Interviewer: What chemical problem does this site pose? The target is an ABC transporter ATP-binding protein from Actinomycetes, possibly one domain of it, with this sequence: MSAPRLAVDEVTLAFSGLLALDKVAFTVEPGSIHAVIGPNGAGKSSLLNVLCGIYPVTGGRILVDEQEVTRLRPDRVAALGVGRTFQNIVVSPRESVLDNLMVGRHGLTRAGLVSTALWLGRREQRRHEARVREIAEFVGLSDKLDSTAGRLPFGDLKRLEFARALCLEPRLLILDEPVAGLNATESWELGQLVLAARASLDLTVVFVEHDMGVVMSIADRITVLDFGRVVAEGTPAEVRSDPTVVSAYLGAPDEPDPDESDPDEPDPDDSLTAETEPRAERTSP
The binder is a 64-residue minibinder, and the starting design reads: DDEDIDQLELFADFIAYLLKFLSKILSKGKLSPREEYQVKKIIKIINQLSRHMIIIIKNMEKKQ

A model of the two together, with the target as the first chain:
């Protein structure tokens, strides 16, 4: 099956009177890589949850190719070829790497308990394992398949998360901060894996990230969210000098920056005592 | 190799834009708490872009 188009058509999501998404609209072309960026609290995680069917929308539509998926449950969305990584590494740390990857094949297997003693069940199991080993080689985990997943270095855990999403055989791949916590070399390498997966597996990709190096290097188009709204969109070349984009990712300090890798940065909290109206300062110059 | 050069130019243009924005903020002299935060974020983004440029350059050298 070929890479799909994704259409997000004025999607609204409300929680007890709070608008998490406010008429969010954008399209993702077949086989393209689309970034969603913005400050924390801009609605990025809510958008990914809506796309996966985890949150029911309050309004608007979501289409994969021409099929409306707006109100489908997560299992039905996944059955249409929508695969996702999780922001939290949801890995069975006591299981092997191989076993964690085989979880992605569970929905694809026709072997049950009854058929396990038959050659058909064993043949299907070997076919899934062969595919998992191919994906493991693709992401550079072949030599770690028998290792306990909980003992992996953090960079390999991020690769495992990515590989597990690929094991679902997705058409549309949704990545939630895939390089979070990685150093620059690891982030670049995982970004290159995303590019290679898009090309070799014919995927449409939507991802959320904070690392502008990764965003600018792999995205075909960028949507900028702020306060649950689309405030800008375009190619990397178009958005690199857009004042609206700069304003969005310069955002308010709603969350501490992970600045431990840059020892020259000053502490952000020095003027806390003088704040009389800090919330009104989210405007851009 | 042509894609690598295009990436380096994209990053260099973005850094140049961010430096102009930074210069405008710093020309005011005293910085508000919000402006101090904006300066830190700009510097962080420039660092992210610069580190990716270094990696691209190293990979171009390996292709030689």
């Amino acid at each position: 099956m070929s890479a799909p188009r994704l259409a997000v058509d004025e999607v609204t999501l409300a929680f007890s009177g709070l608008l998490a998404l406010d008429k969010v609209a954008f399209t993702v072309e077949p086989g393209s890589i689309h970034a969603v960026i913005g400050p924390n609290g801009a609605g990025k995680s809510s958008l990914l949850n809506v796309l996966c069917g985890i949150y029911p929308v309050t309004g608007g539509r979501i289409l994969v190719d021409e099929q409306e998926v707006t109100r489908l449950r997560p299992d039905r969305v996944a059955a249409l070829g929508v695969g996702r990584t999780f922001q939290n590494i949801v890995v069975s740390p006591r299981e092997s790497v191989l076993d964690n990857l085989m979880v992605g094949r569970h929905g694809l297997t026709r072997a049950g308990l009854v058929s396990t003693a038959l050659w058909l069940g064993r043949r299907e199991q070997r076919r899934h394992e062969a595919r998992v080993r191919e994906i493991a080689e693709f992401v550079g985990l072949s030599d770690k398949l028998d290792s306990t997943a909980g003992r992996l270095p953090f960079g390999d855990l991020k690769r495992l998360e990515f590989a597990r999403a690929l094991c679902l055989e997705p058409r549309l791949l949704i990545l939630d901060e895939p390089v979070a916590g990685l150093n620059a070399t690891e982030s670049w390498e995982l970004g290159q894996l995303v590019l290679a997966a898009r090309a070799s597996l014919d995927l449409t990709v939507v991802f959320v990230e904070h690392d502008m190096g990764v965003v600018m290097s792999i995205a075909d188009r960028i949507t900028v969210l702020d306060f649950g709204r689309v405030v800008a969109e375009g190619t990397p070349a178009e958005v690199r000098s857009d004042p609206t984009v700069v304003s969005a990712y310069l955002g308010a300090p709603d969350e501490p920056d992970p600045d431990e890798s840059d020892p020259d940065e000053p502490d952000p909290d020095d003027s806390l005592t003088a704040e009389t109206e800090p919330r009104a300062e989210r405007t851009s110059p | 190799d042509d894609e690598d050069i295009d990436q380096l130019e994209l990053f260099a243009d973005f850094i140049a834009y961010l430096l102009k924005f930074l210069s405008k903020i710093l020309s005011k002299g005293k910085l508000s708490p919000r402006e101090e935060y904006q300066v830190k974020k700009i510097i962080k983004i420039i660092n992210q872009l610069s580190r990716h440029m270094i990696i691209i350059i190293k990979n171009m050298e390996k292709k030689q």

Designer: The site is mixed. On the target, Met212, Met216, Val246, Leu250 and Trp188 offer greasy surface, but Arg240 and Asp211 carry charge among them, and some backbone groups are open to hydrogen bonds. A binder has to cover the grease without leaving the polar groups unanswered. The starting design lays two helices here. Helix 1 brings Leu10, Phe11, Phe14, Tyr17 and Phe21, with Asp13 in a salt bridge to target Arg240. Helix 2 brings Ile42, Ile45, Leu49 and Ile55, with Gln48 and His52 as polar partners. Nothing here was tested at the bench: the structures and the binding effects alike are a model's predictions.

Interviewer: The first step combines Y17F on helix 1 with I42V and L49I on helix 2. How does it fare?

Designer: It scores far below the starting design, which remains the running best. Before the step, binder Tyr17 touches target Ser241 and Val246, Ile42 touches Leu250, and Leu49 touches Met212. The model settles on no reliable placement for the variant, so there are no new contacts to compare. All three substitutions are modest and keep greasy character, and the old contacts don't explain so large a drop or say which one causes it.

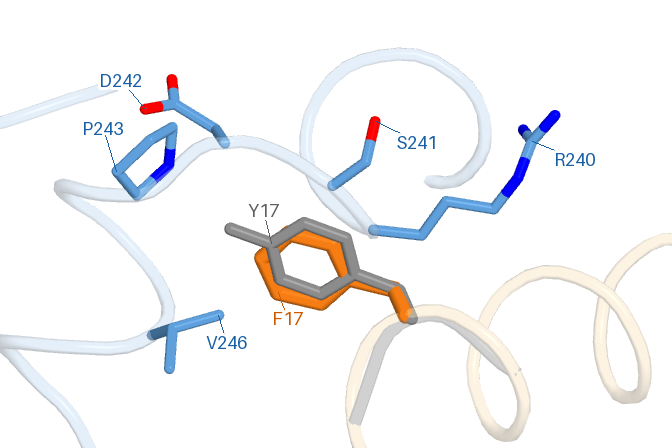
Y17F in close-up, with the old side chain in gray, the new one in orange and target residues Arg240, Ser241, Asp242, Pro243 and Val246 in blue, the variant being laid onto the earlier design's pose. These views use one predicted model apiece and draw its polar contacts as dashes; some don't hold up in repeat predictions, and the text doesn't count them.

Interviewer: Next come Q7M and F21L on helix 1, with K40M on helix 2.

Designer: The trio is predicted to bind worse, and the starting design is kept. Gln7 hydrogen-bonds to the backbone of target Ser217, Phe21 lies against Val246 and Leu250, and Lys40 only grazes Pro268. The variant's pose is too uncertain to read. One plausible factor is that methionine cannot replace glutamine's hydrogen bond, but the three changes are not separated.

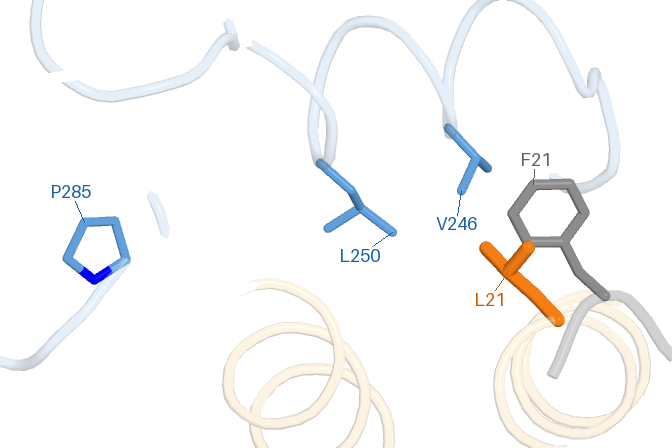
F21L in close-up, with target residues Val246, Leu250 and Pro285.

Interviewer: Then a single substitution in the middle of helix 2, H52M.

Designer: H52M is predicted to be harmful, so it is not carried forward. His52 sits against target Trp188, Gly213 and Val214 and hydrogen-bonds to Asp211. With methionine, no dependable pose emerges. Methionine can fill greasy space but cannot make that hydrogen bond, which probably contributes to the loss.

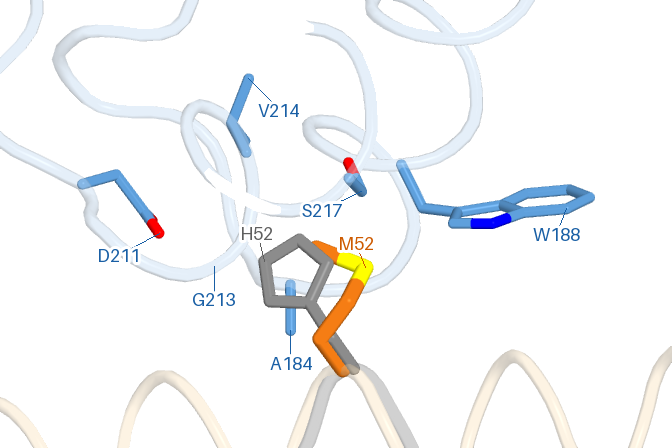
H52M in close-up, with target residues Ala184, Trp188, Asp211, Gly213, Val214 and Ser217.

Interviewer: What about D13E on helix 1 together with I55V on helix 2?

Designer: Predicted binding is essentially unchanged, and the starting design stays in place. Glu13 keeps the salt bridge to target Arg240, and Val55 still covers Ala184, Thr185 and Trp188. His52 gains a contact with Ser187 while Leu10 loses one with Ala237. Charge and greasy character are both conserved, which likely accounts for the tie.

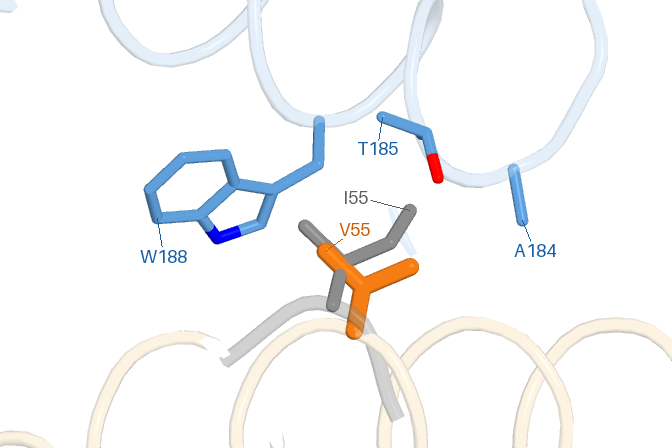
I55V in close-up, with target residues Ala184, Thr185 and Trp188.

Interviewer: The next step returns to position 7 alone, with Q7L.

Designer: That one scores far below the running best and is dropped. Gln7 had its side-chain hydrogen bond to the backbone of target Ser217; the leucine variant yields no trustworthy pose. Since nothing else changes, the loss belongs to this substitution, and the likely reason is that leucine has no polar group to satisfy that backbone.

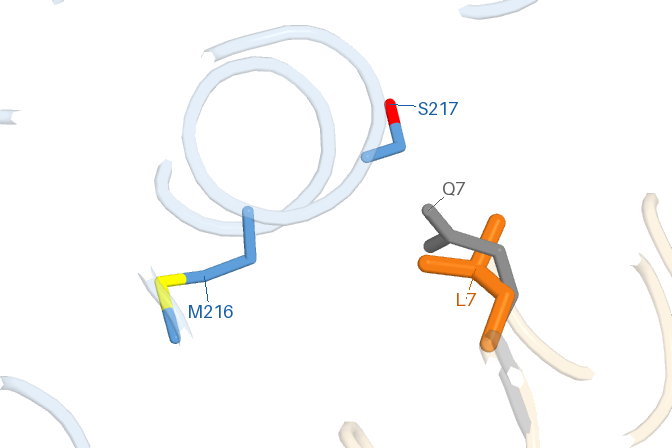
Q7L in close-up, laid onto the earlier design's pose, with target residues Met216 and Ser217.

Interviewer: Now two polar swaps on helix 2, R51Q and N59H.

Designer: The pair is predicted to be harmless, neither gaining nor losing, and the starting design is retained. Gln51 still rests on target Ala184 and His59 still rests on Trp188, although the binder as a whole shifts somewhat. Neither original residue made a hydrogen bond or salt bridge to the target, so there was probably little to lose.

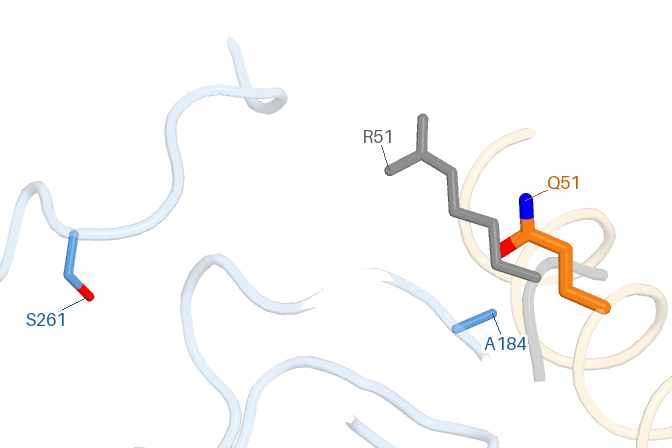
R51Q in close-up, with target residues Ala184 and Ser261.

Interviewer: Y17H and L18F on helix 1 come next, with K41E on helix 2.

Designer: Together they are predicted to destabilize the complex, and they are not kept. Tyr17 contacts target Ser241 and Val246, Leu18 just reaches Val246, and Lys41 lies on Leu250 while forming a salt bridge with Asp257. The new pose is not reliable. K41E would set a negative charge near the negative Asp257, a probable cost, though the other two changes may matter as well.

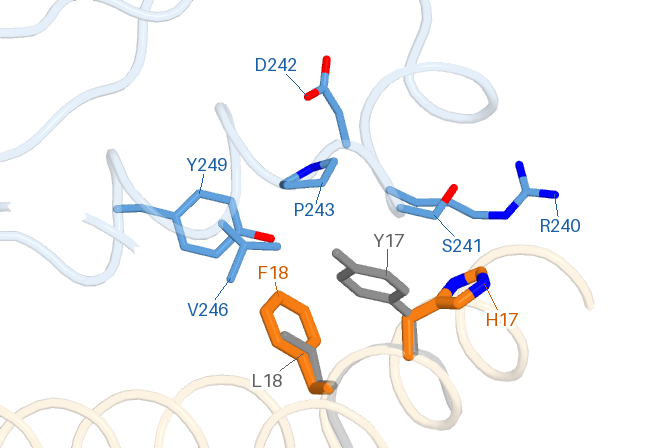
Y17H and L18F in close-up, laid onto the earlier design's pose, with target residues Arg240, Ser241, Asp242, Pro243, Val246 and Tyr249.

Interviewer: Position 17 comes up again in Y17L, joined by Q38R and R51Q on helix 2.

Designer: This combination scores far above the starting design and becomes the running best. Leu17 now touches target Ser241, Asp242, Pro243 and Val246. Arg38 keeps its contact with Leu250 and adds a hydrogen bond to the backbone of Gly251, while Gln51 stays on Ala184. The pose shifts, and Phe14 gains Val239 and Val246. The extra greasy contact and the new hydrogen bond both plausibly help, but the step cannot divide the credit between them.

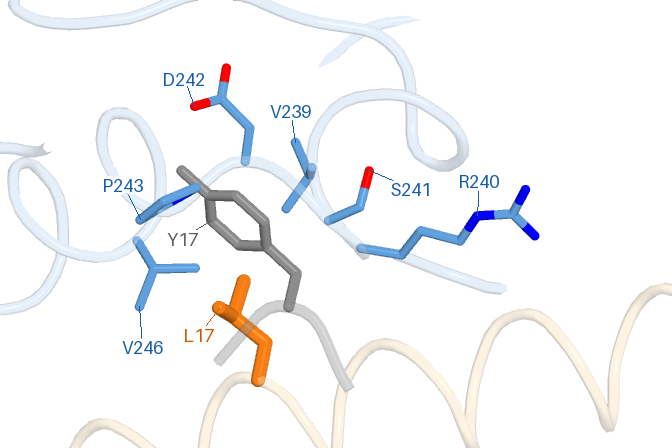
Y17L in close-up, with target residues Val239, Arg240, Ser241, Asp242, Pro243 and Val246.

Interviewer: From that new base, K24E at the far end of helix 1 and E36K early in helix 2 trade charges.

Designer: The outcome is a tie, so the running best stands. Lys24 only brushed target Asp259, and Glu24 has no lasting contact; position 36 has none before or after. Charges that do not settle against the target probably have little to give or lose.

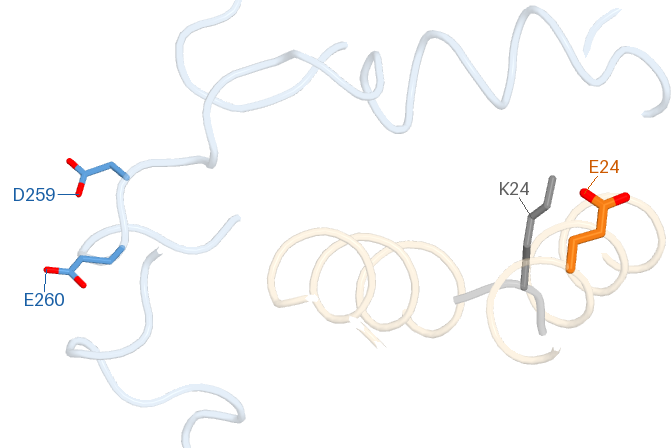
K24E in close-up, with target residues Asp259 and Glu260.

Interviewer: A bolder set follows: L10D and F11H on helix 1, and I55W on helix 2.

Designer: Predicted binding is greatly reduced, and the set is rejected. Leu10 had covered target Met216, Pro236 and Arg240, Phe11 had covered Gly213, Met216 and Ser217, and Ile55 had covered Ala184, Thr185 and Trp188. No confident placement replaces those contacts. Swapping two greasy residues for polar ones beside Met216 may be part of the cost, but the bulky Trp55 changes at the same time.

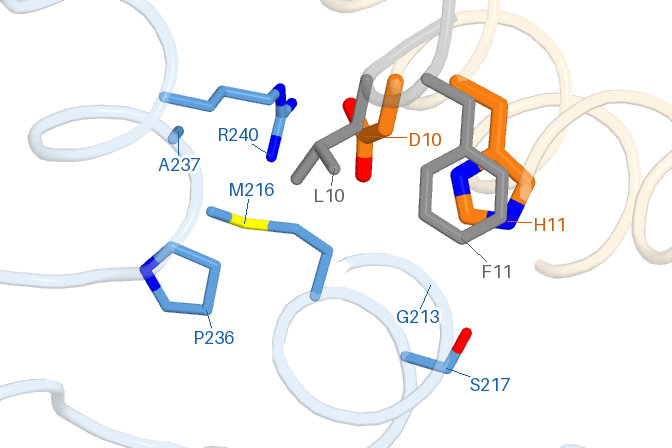
L10D and F11H in close-up, with target residues Gly213, Met216, Ser217, Pro236, Ala237 and Arg240.

Interviewer: Then K24E is tried by itself.

Designer: It makes no real difference to predicted binding, and the running best is unchanged. The slight touch on target Asp259 disappears again. With no partner change to mask an effect, this suggests that the lysine's weak contact was contributing little.

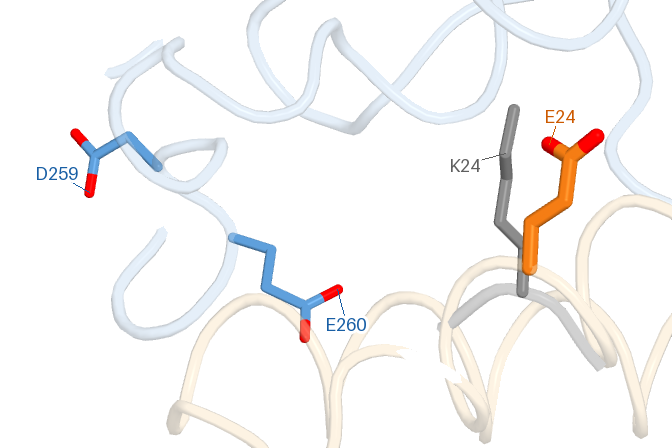
K24E on its own in close-up, with target residues Asp259 and Glu260.

Interviewer: Another single substitution on helix 1, F21M, meets the greasy patch near Val246.

Designer: F21M is predicted to bind better, and it is carried forward. Phe21 touched target Pro243, Val246, Ser247 and Leu250; Met21 keeps only Pro243 and Val246, and Leu17 gives up Val246. Fewer contacts accompany a better score, so the contacts do not explain the gain. What can be said is that a greasy, non-aromatic side chain is accepted here.

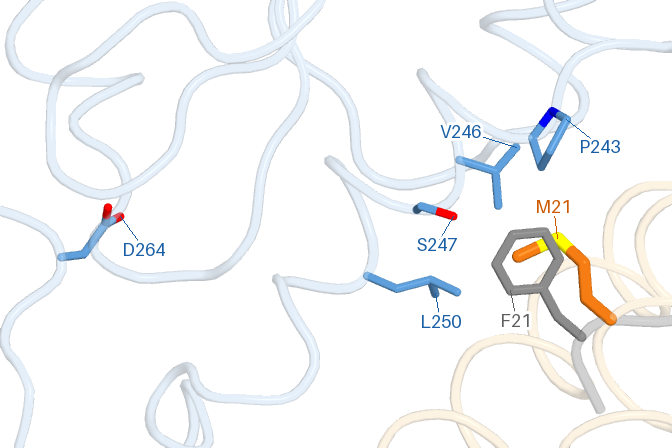
F21M in close-up, with target residues Pro243, Val246, Ser247, Leu250 and Asp264.

Interviewer: Three changes again: Q7R and F14L on helix 1, and I42Y on helix 2.

Designer: This step scores far below the running best and is discarded. Arg7 stays on target Ser217 and hydrogen-bonds to the backbone of Met216 and Ser217. Phe14, however, had spanned Met212, Met216, Val239, Arg240 and Val246, and Leu14 keeps only Met216. Tyr42 merely grazes Leu250. The pose shifts, and Leu17, Leu18 and Leu49 pick up contacts that evidently do not compensate. The smaller Leu14 likely covers too little surface, though its share of the loss is not isolated.

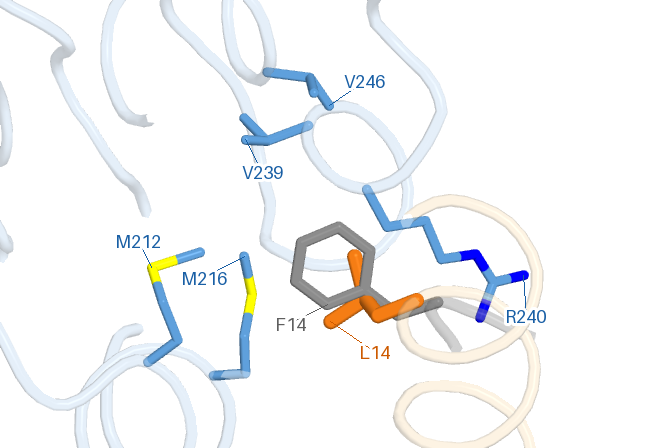
F14L in close-up, with target residues Met212, Met216, Val239, Arg240 and Val246.

Interviewer: L10E on helix 1 now puts an acid at position 10, alongside I55V on helix 2.

Designer: The pair is predicted to stabilize the complex, and it becomes the running best. Glu10 gives up target Met216 and Pro236 but forms a salt bridge with Arg240, while Asp13 loses its own bridge to that arginine. Val55 keeps all of Ile55's contacts, and His52 gains Asp211. I55V was neutral beside D13E earlier, so the opposite charges at Glu10 and Arg240 are the likelier source of the gain, but not a proven one.

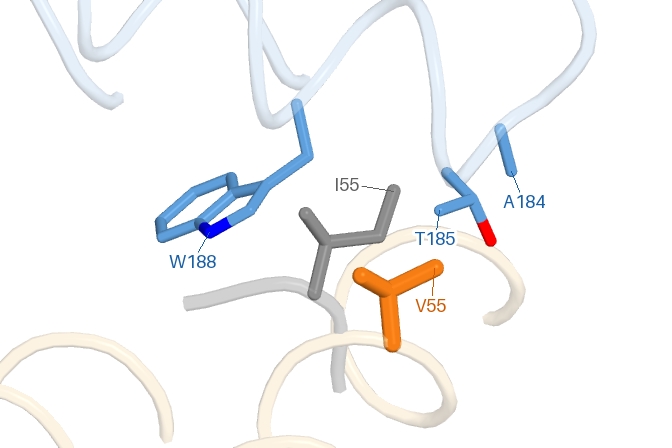
I55V in close-up, with target residues Ala184, Thr185 and Trp188.

Interviewer: Y37F and R38L then change two neighbours on helix 2.

Designer: Predicted binding falls sharply, and both are left out. Residue 37 only skims target Leu250 in either form. Leu38 still covers Leu250 but loses the hydrogen bond to the backbone of Gly251, which a leucine side chain cannot make. Phe14 also loses Val239, and Lys41 loses Tyr249. The missing hydrogen bond is a reasonable suspect, with Y37F not ruled out.

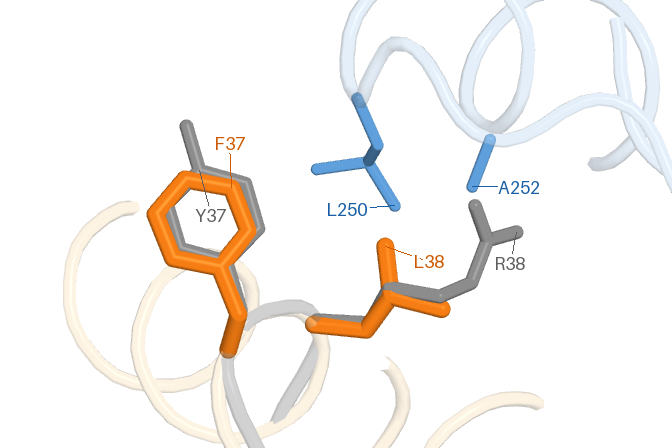
R38L and Y37F in close-up, the old binder laid onto the new pose, with target residues Leu250 and Ala252.

Interviewer: E10D shortens the new acid, and Q48Y changes the middle of helix 2.

Designer: The double substitution is predicted to be very harmful, so the running best holds. Glu10 had its salt bridge to target Arg240; Gln48 had hydrogen bonds to the backbone of His210 and Met212 and a contact with Asp211. The variant gives no pose worth interpreting. Asp10 keeps the negative charge, so the larger, aromatic Tyr48 is the stronger suspect, but this step alone cannot decide.

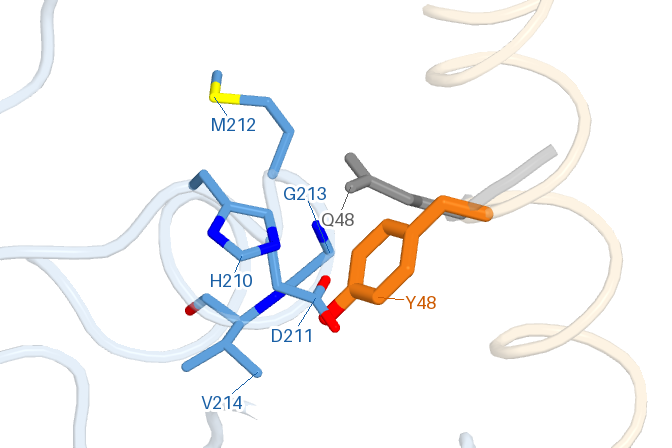
Q48Y in close-up, laid onto the earlier design's pose, with target residues His210, Asp211, Met212, Gly213 and Val214.

Interviewer: And Q48Y without E10D?

Designer: It also scores far below the running best and is not adopted. The same Gln48 contacts are at stake, and again no confident pose appears. Q48Y is therefore damaging by itself in the predictions, probably because a bulky ring poorly replaces a compact amide. The effect of E10D remains unresolved.

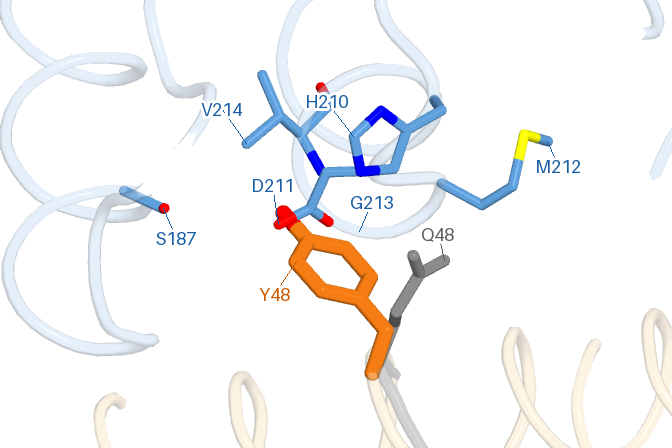
Q48Y on its own in close-up, laid onto the earlier design's pose, with target residues Ser187, His210, Asp211, Met212, Gly213 and Val214.

Interviewer: Which design is best overall, then?

Designer: It is the one carrying Y17L, F21M, L10E, Q38R, R51Q and I55V, and it scores far above the starting design. Its sequence: DDEDIDQLEEFADFIALLLKMLSKILSKGKLSPREEYRVKKIIKIINQLSQHMIVIIKNMEKKQ

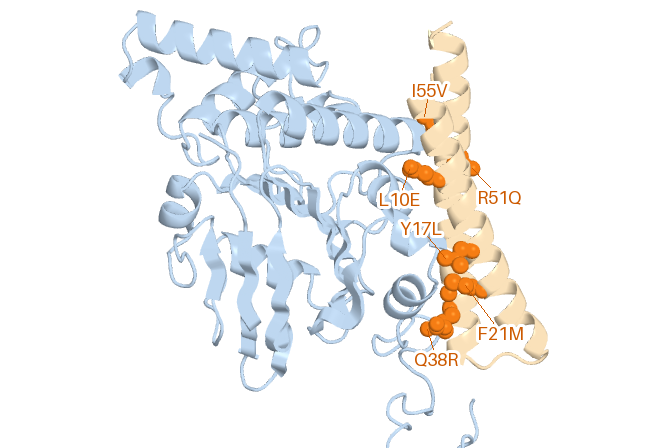
The whole final complex, with the target in pale blue, the binder in pale orange and the side chains that differ from the start as orange spheres.

Interviewer: What does this target want from a binder?

Designer: The predictions favor polar side chains at a few fixed points. Binder position 48 wants glutamine for the backbone of target His210 and Met212, and tyrosine fails there even alone. Position 52 wants histidine beside Asp211; methionine alone does worse. Position 7 favors glutamine over leucine, while arginine there was tried only in a losing group. Arginine at 38, reaching the backbone of Gly251, and glutamate at 10, facing Arg240, both belong to winning combinations, so their individual value is likely rather than shown.

Between those points the predictions favor greasy cover. Phe14 spans Met212, Met216 and Val246, and shrinking it coincides with a large loss. Leucine at 17 arrives with the largest gain, methionine at 21 helps by itself, and valine at 55 is tolerated against Ala184 and Trp188. Positions 24 and 51 appear forgiving. The things to avoid are greasy replacements for residues that hydrogen-bond to the target, bulky rings at 48, and, more tentatively, a negative charge at 41 near Asp257.